Target, a lipocalin-like protein from Bacteroidota: MKILPFVLVLFLFVSCHSKNDITGNWMMHQVLQSGQDVTADHNPHGDRYIIFKADSTFESGGQPFGKNTGKYSYNATEGTLFLDSDTGPEDNSHWKVTLTKDTMHWQGYGSDWADAFEIINVRE

Starting design, an antibody Fv numbered sequentially along each chain: VH: EVQLVQSGAEVKKPGESLRISCKGSGYAFSKHYITWVRQMPGKGLEWMGRINIDDSYTNYSPSFQGHVTISADKSISTAYLQWSSLKASDTAMYYCARGLVFDPFYLLYWGQGTLVTVSS VL: DIQMTQSPSSLSASVGDRVTITCRASQSVGINLNWYQQKPGKAPKLLIYAASRLQSGVPSRFSGSGSGTDFTLTISSLQPEDFATYYCQQSKDFDNWTFGQGTKVEIK

This is the structural model for those sequences.
């Protein structure tokens, strides 16, 4: 008599994002500008997002702004992010990034508009 | 470099139609807002409205709603401001402008202006 | 509409003077207040955004302050190229921006 016990051991894969991997879909949770919470102005509908793709391109959108695209570079060792925007060089920005599994904290730096901003993004 | 180049000055009579243009270059035009601003002779700046080029959604100042049409043709990187029937009170300088995509709450780039003169 | 009222409407000043221009909103705009400079025959130029942030390339003699309803543009030491008209503008109501009426700064 042939015994064929097929025991399907279902291992639950917990999808762990690396601390060095910012690829994926992110939603803007909170925005500070010069220390003031401006989230209600920068994400009034809760739909502002940014997507980092494996090919080193990004897309962002959601009201009140138009869709932004471009290239990014991320240095996980330094915790630095550069956004090279297709909407022109004044839209370029540099960020200090603290990455956890599901949260990305951005602090703008340099002498441009970004250095006033602190942004909390949450993975979708 | 980001540039907004507007069409040339216009001299028109009351009742005529007009469309003026604003051509963007040096950036992905279809990804951003274009704003129109009026300045009557000797007067201040007035926000007329804007168009989101990506989806063609327009917002008008209540003072201009129904009086002008804002539109765009993203295949040629151009926004338009249009009147179906001009009035003498439409005599003004008209600017197009845009802000930043990540911080769209101010106007950084400005066109050179288009002077529209409407006289009998 | 959020009404923006500038004071004064015009002023005369000498090179080297400290110049102060005020802007009052009819309701709170938070820090969503910008300042523009316009010289005759030219398009406006952004000076200050978010009430107090100096735009890149703008001289440090320009500063902005305030939040809510009361805002100030200051030129610490007026230069010959600063004789212009200055406008405040609120962007709190994203769908209905408004400008102040302008302040003309003239040589005297």
């Amino acid at each position: 008599m042939k015994i064929l016990p097929f025991v399907l051991v279902l291992f639950l894969f917990v999808s762990c994002h690396s601390k060095n991997d910012i690829t994926g879909n992110w939603m803007m949770h909170q925005v500070l500008q010069s220390g003031q919470d401006v989230t209600a102005d920068h994400n009034p509908h809760g739909d502002r997002y940014i997507i980092f793709k494996a090919d080193s391109t990004f897309e962002s959108g959601g009201q009140p702004f138009g869709k932004n695209t471009g290239k990014y570079s991320y240095n996980a060792t330094e915790g630095t992010l550069f956004l090279d925007s297709d909407t022109g060089p004044e839209d370029n920005s540099h960020w200090k990034v603290t990455l956890t599994k599901d949260t990305m904290h951005w602090q703008g730096y340099g002498s441009d508009w970004a250095d006033a901003f602190e942004i909390i993004n949450v993975r979708e | 470099e980001v540039q907004l180049v507007q069409s040339g000055a216009e001299v028109k009579k009351p009742g005529e139609s007009l469309r003026i243009s604003c051509k963007g270059s040096g950036y992905a035009f279809s990804k951003h807002y274009i704003t129109w601003v009026r300045q009557m002779p000797g007067k201040g700046l007035e926000w007329m409205g804007r168009i989101n080029i990506d989806d063609s959604y327009t917002n008008y100042s209540p003072s201009f709603q129904g009086h002008v049409t804002i539109s765009a043709d993203k295949s040629i990187s151009t926004a338009y401001l249009q009147w179906s029937s001009l009035k003498a009170s439409d005599t003004a300088m008209y600017y197009c402008a845009r802000g930043l995509v990540f911080d769209p709450f101010y106007l950084l780039y400005w066109g050179q202006g288009t002077l529209v003169t409407v006289s009998s | 509409d959020i009404q923006m009222t500038q004071s004064p409407s015009s002023l005369s000043a000498s090179v080297g003077d400290r110049v102060t221009i005020t802007c009052r909103a009819s309701q709170s705009v938070g820090i969503n207040l910008n300042w523009y400079q316009q010289k005759p025959g030219k398009a406006p130029k952004l000076l200050i955004y978010a009430a107090s942030r100096l735009q890149s390339g703008v001289p440090s003699r320009f500063s902005g302050s305030g939040s809510g309803t009361d805002f100030t543009l200051t030129i610490s030491s007026l230069q010959p190229e600063d004789f212009a008209t200055y406008y405040c503008q609120q962007s709190k109501d994203f769908d209905n921006w408004t400008f102040g009426q302008g302040t003309k700064v003239e040589i005297k």

No one has measured binding here; every structure and every effect described is computed by a structure prediction model.

## Heavy Phe105 to Tyr

What happens if a ring in CDR-H3 gains a hydroxyl? The swap is heavy p.Phe105Tyr, and the old phenylalanine rests against the target's Asp41, His42 and Pro64. The swap is expected to hurt, so the starting design remains the reference. Tyr105 hydrogen-bonds to the backbone of Asp41 and touches Asp41, His42 and Phe65, but no longer Pro64. Perhaps this spot prefers a ring without a polar group, though the contacts alone don't settle it.

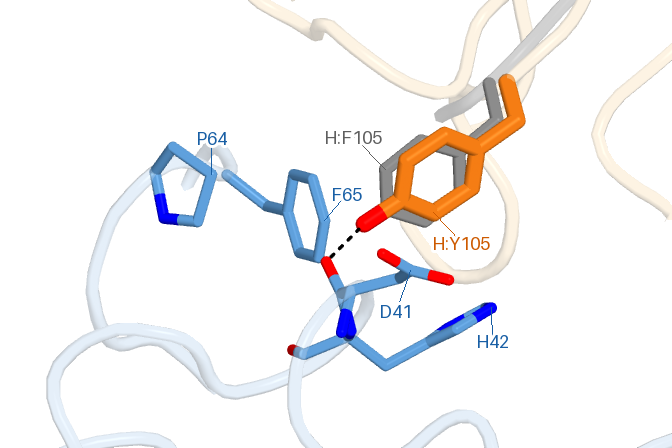
Heavy p.Phe105Tyr near target Asp41, His42, Pro64 and Phe65, with the old side chain gray, the new one orange and the target blue. The close-ups each come from a single predicted structure, whose polar contacts are dashed; some don't hold up in repeat predictions, and the text doesn't count them.

## Heavy Arg98, heavy Asp103 and light Asn32

Can three polar positions change at once? The variant is heavy p.Arg98His + heavy p.Asp103Asn + light p.Asn32Asp. In the reference, Arg98 (CDR-H3) forms a salt bridge with target Asp91 and a hydrogen bond to the backbone of Thr87, Asp103 (CDR-H3) sits on Phe117, and light Asn32 (CDR-L1) hydrogen-bonds to Asp41.

The predicted effect is negative, and the reference stands. His98 finds no lasting partner, Asn103 moves to Trp113, and light Asp32 places a negative charge beside the target's negative Asp41. Charge is the likely problem, but the three swaps can't be separated.

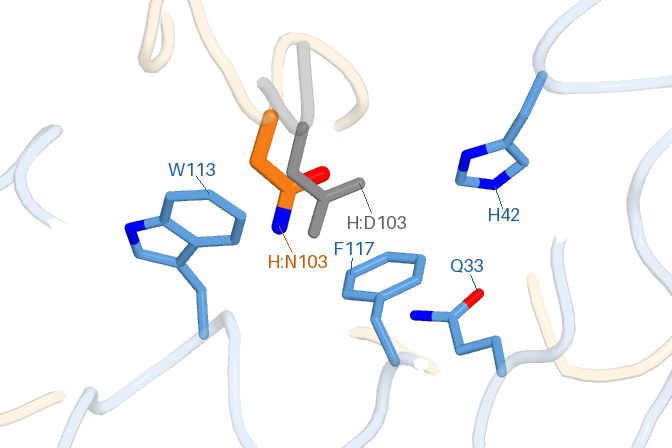
Heavy p.Asp103Asn near target Gln33, His42, Trp113 and Phe117.

## Heavy Phe102, heavy Phe105 and light Phe94

How much do three phenylalanines matter? The variant is heavy p.Phe102Leu + heavy p.Phe105His + light p.Phe94Met. Heavy Phe102 reaches the target's Phe58, Asn68, Leu83 and Trp113; heavy Phe105 covers Asp41, His42 and Pro64; light Phe94, in CDR-L3, leans on Pro64.

Computed binding goes down sharply, so nothing is carried forward. Leu102 keeps only Trp113, His105 stays by Asp41 and His42 with a hydrogen bond to the Asp41 backbone, and Met94 shifts to Phe65. Losing aromatic surface is a plausible cause, shared among the three.

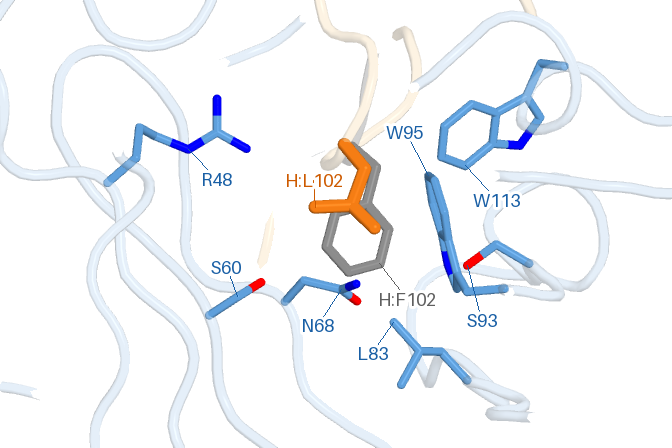
Heavy p.Phe102Leu near target Arg48, Ser60, Asn68, Leu83, Ser93, Trp95 and Trp113.

## Light Phe94 to Arg

What if only that light-chain phenylalanine changes, to something long and charged? In light p.Phe94Arg, the old ring again starts against target Pro64. The predicted effect is essentially flat, and the reference is kept. Arg94 still touches Pro64 and adds Pro44, while heavy Phe105 lets go of Pro64. Arginine's long side chain probably makes up for the missing ring.

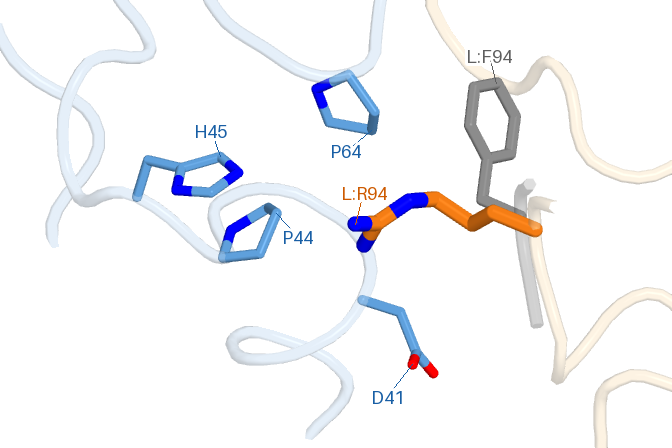
Light p.Phe94Arg near target Asp41, Pro44, His45 and Pro64.

## Heavy Leu100 to Gly

What does a single leucine contribute? Heavy p.Leu100Gly removes a CDR-H3 side chain that lies against the target's Glu90, Asp91 and Trp113. A large predicted loss follows, and Leu100 stays in the reference. Gly100 is not placed reliably, so its new contacts can't be read. The simplest inference is that glycine has no side chain to cover Trp113.

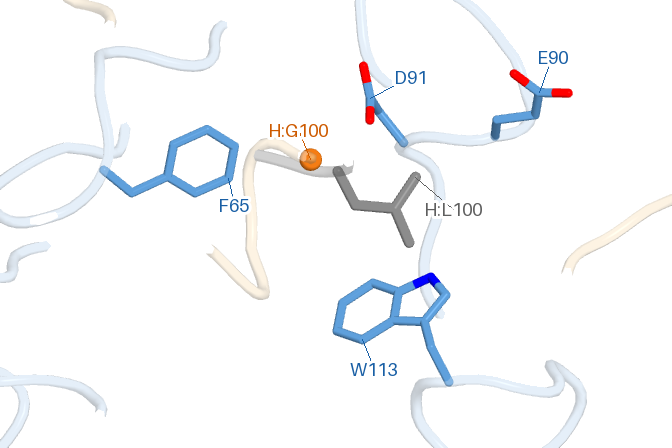
Heavy p.Leu100Gly near target Phe65, Glu90, Asp91 and Trp113.

## Heavy Asp103, heavy Tyr109 and light Phe94

Does the light-chain arginine fare differently in company? The variant is heavy p.Asp103Asn + heavy p.Tyr109Ala + light p.Phe94Arg. The old Asp103 meets target Phe117, Tyr109 (also CDR-H3) meets Glu90, and light Phe94 meets Pro64.

It is expected to hurt badly, and the reference is unchanged. Asn103 turns to Trp113, Ala109 reaches nothing lasting, and light Arg94 moves to Phe65. Heavy Arg98 trades its salt bridge with Asp91 for one with Glu90 and loses its hydrogen bond to the Thr87 backbone. Since light Arg94 alone is nearly neutral, suspicion falls on the two heavy swaps or on the combination, with no way to choose.

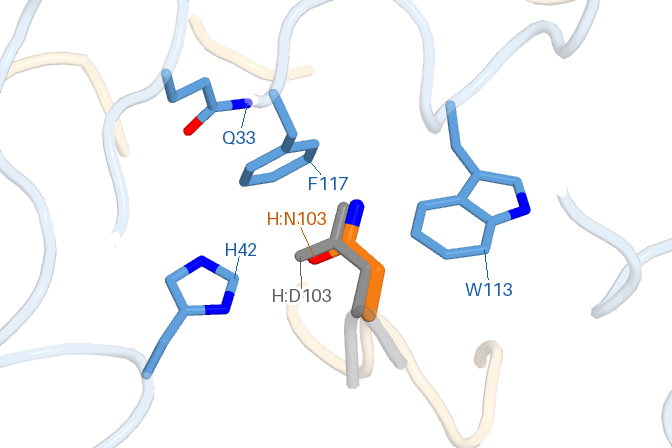
Heavy p.Asp103Asn, from the variant with Ala109 and light Arg94, near target Gln33, His42, Trp113 and Phe117.

## Heavy Tyr106 to Ala

Can a residue matter if it only grazes the target? In heavy p.Tyr106Ala, the old CDR-H3 tyrosine makes slight contact with target Trp113. Computed binding goes down, and Tyr106 remains. Ala106 touches nothing steadily, and neighboring Phe102 leaves Phe58, Asn68 and Leu83 for Ile119. The small side chain probably fills too little space beside Trp113.

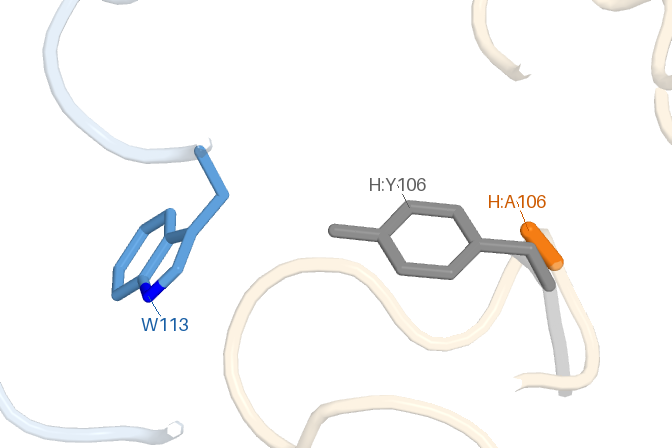
Heavy p.Tyr106Ala near target Trp113.

## Heavy Tyr106 to Trp

And if the same position grows instead? Heavy p.Tyr106Trp starts from the same grazing contact with Trp113. This time there is a predicted gain, and the variant with Trp106 becomes the reference. Trp106 now rests firmly on Trp113, the Val101 backbone hydrogen-bonds to Arg48, and light Phe94 adds Phe65. A larger aromatic surface facing an aromatic residue is the likely benefit.

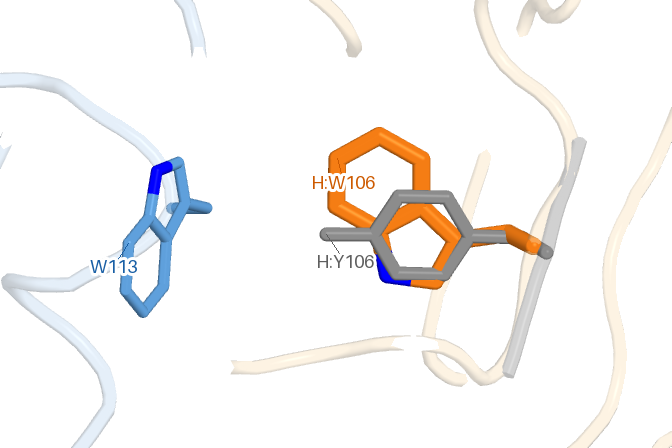
Heavy p.Tyr106Trp near target Trp113.

## Heavy Pro104 to Thr

Does a loop proline do more than touch? Heavy p.Pro104Thr replaces a CDR-H3 residue that sits on target Phe65. The swap is expected to hurt badly, and the reference keeps Pro104. Thr104 still meets Phe65, so the direct contact explains little. Elsewhere, heavy Tyr33 loses its hydrogen bond to the Phe65 backbone, and Val101 loses the one to Arg48. Proline is stiffer than threonine, so a less well held loop is a reasonable guess.

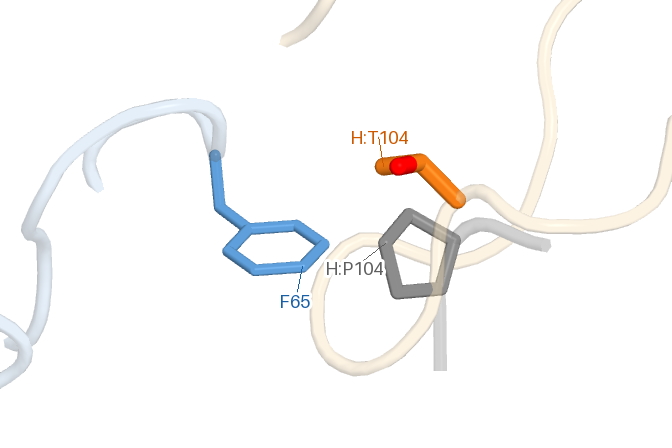
Heavy p.Pro104Thr near target Phe65.

## Heavy Tyr109 to Asp

What if an acid faces an acid? Heavy p.Tyr109Asp changes a tyrosine that lies against target Glu90. The predicted effect is negative, and Tyr109 stays. Asp109 sits close to Glu90 with the same charge, which is probably unfavorable. Heavy Arg98 turns from Asp91 to form a salt bridge with Glu90, yet the variant still falls short.

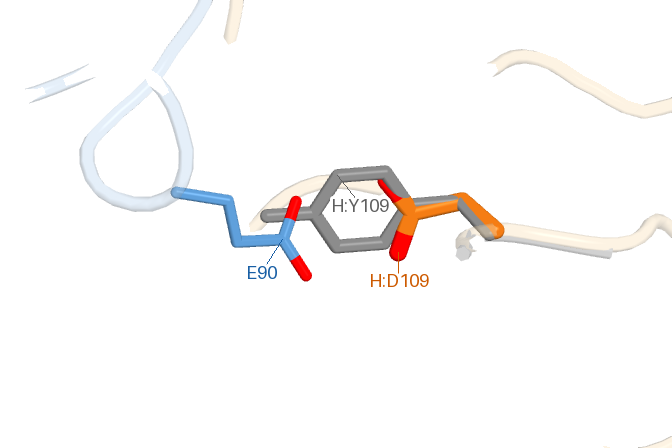
Heavy p.Tyr109Asp near target Glu90.

## Heavy Arg50, heavy Arg98 and heavy Phe105

Can the heavy chain give up two arginines and a ring? The variant is heavy p.Arg50Asp + heavy p.Arg98Thr + heavy p.Phe105Leu. Arg50, in CDR-H2, has no steady contact; Arg98 pairs with target Asp91 and hydrogen-bonds to the Thr87 backbone; Phe105 covers Asp41, His42 and Phe65.

Computed binding drops steeply, and the reference holds. None of the new residues is placed with confidence, so contacts can't guide us. Losing positive charge near target acids is one plausible cause, though the swaps remain entangled.

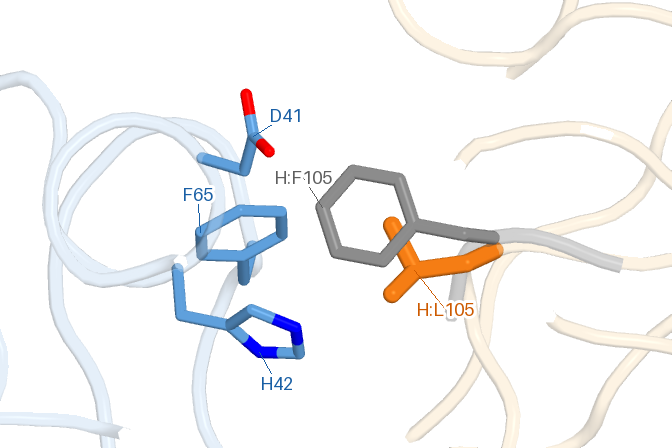
Heavy p.Phe105Leu, laid onto the earlier design's pose, near target Asp41, His42 and Phe65.

## Heavy Lys31 to Gln

Is a charge useful at the tip of CDR-H1? In heavy p.Lys31Gln, the old lysine only brushes target Lys67, Thr69 and Thr87. A predicted gain results, and Gln31 joins Trp106 in the reference. Gln31 hydrogen-bonds to Asn68 and Thr69, including the Thr69 backbone, and rests on Lys67 and Thr87. Removing a positive charge beside the target's Lys67 likely helps, even though heavy Tyr33 loses its hydrogen bond to the Phe65 backbone.

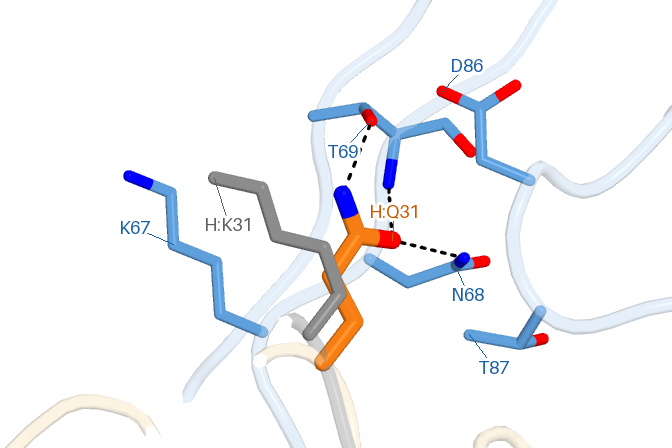
Heavy p.Lys31Gln near target Lys67, Asn68, Thr69, Asp86 and Thr87.

## Heavy Tyr33, heavy Val101 and heavy Trp106

What do two leucines do when position 106 returns to tyrosine? The variant is heavy p.Tyr33Leu + heavy p.Val101Leu + heavy p.Trp106Tyr. Tyr33 (CDR-H1) hydrogen-bonds to the backbone of target Pro64, Val101 (CDR-H3) sits among Asn68, Thr87 and Asp91, and Trp106 covers Trp113.

The trio is expected to help, and all three swaps enter the reference beside Gln31. Leu33 only skims Pro64 and Gly66, and Tyr106 only grazes Trp113. Leu101 keeps its neighbors and its backbone hydrogen bond to Asp91, and adds Gly66. Its extra nonpolar bulk may contribute, but no variant isolates it.

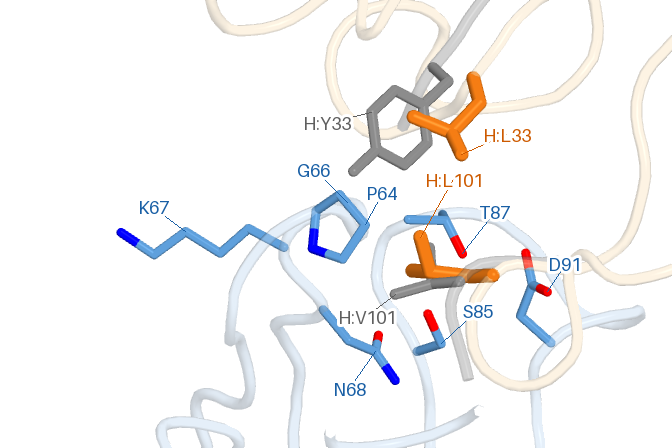
Heavy p.Val101Leu and heavy p.Tyr33Leu near target Pro64, Gly66, Lys67, Asn68, Ser85, Thr87 and Asp91.

## Heavy Tyr106 to Arg

Could position 106 take a long charged chain instead of a ring? Heavy p.Tyr106Arg starts from a tyrosine that grazes target Trp113. A large predicted loss follows, and Tyr106 stays. Arg106 also grazes Trp113, so contacts don't account for the size of the drop. The missing aromatic ring is the likeliest reason.

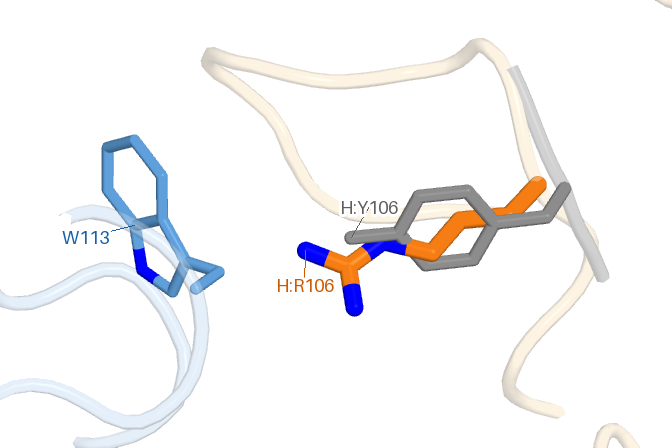
Heavy p.Tyr106Arg near target Trp113.

## What this target wants

The overall best is therefore the reference with Gln31, Leu33 and Leu101 in the heavy chain and the original Tyr106, and its predicted gain over the starting design is large.

Final design: VH: EVQLVQSGAEVKKPGESLRISCKGSGYAFSQHLITWVRQMPGKGLEWMGRINIDDSYTNYSPSFQGHVTISADKSISTAYLQWSSLKASDTAMYYCARGLLFDPFYLLYWGQGTLVTVSS VL: DIQMTQSPSSLSASVGDRVTITCRASQSVGINLNWYQQKPGKAPKLLIYAASRLQSGVPSRFSGSGSGTDFTLTISSLQPEDFATYYCQQSKDFDNWTFGQGTKVEIK

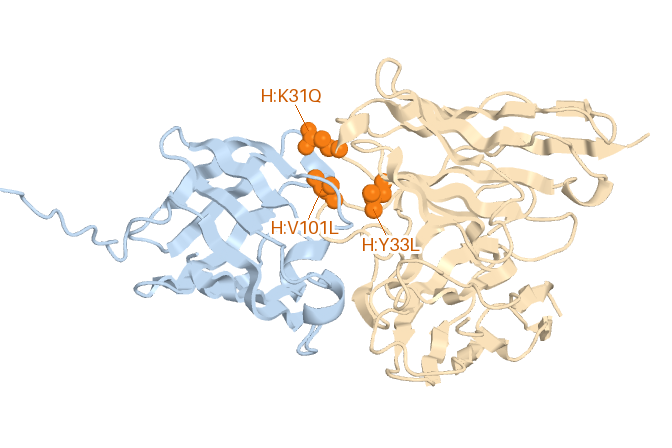
The whole final complex, with the target pale blue, the binder pale orange and the side chains that differ from the start as orange spheres.

The predictions favor a heavy-chain CDR-H3 that is nonpolar and aromatic at its center. Leu100 should keep its bulk near Glu90 and Trp113, and Pro104 should stay by Phe65. Position 106 wants an aromatic ring near Trp113: alanine and arginine both lose, while tryptophan and tyrosine each appear in favored designs. Phe105 is preferred over tyrosine; histidine and leucine there appear only in poor combinations. Phe102 touches many target residues in the final design, but its replacement was never tested alone.

Charge matters at the edges. Arg98 can pair with Asp91 or Glu90, and both variants lacking it do worse, always alongside other swaps. Near Glu90, Tyr109 is favored over aspartate. In CDR-H1, Gln31 suits the polar patch of Asn68 and Thr69 better than lysine. Leu33 and Leu101 are favored only as part of a trio.

The light chain offers Asn32 and Lys92 to Asp41; an acid at position 32 is best avoided, though that evidence comes from a combination. Light position 94 seems more forgiving, since arginine alone changes little.

So the predictions favor keeping the CDR-H3 rings and bulk, matching the target's acids with positive or neutral polar groups, and avoiding added negative charge beside Asp41 and Glu90 or a lysine beside Lys67.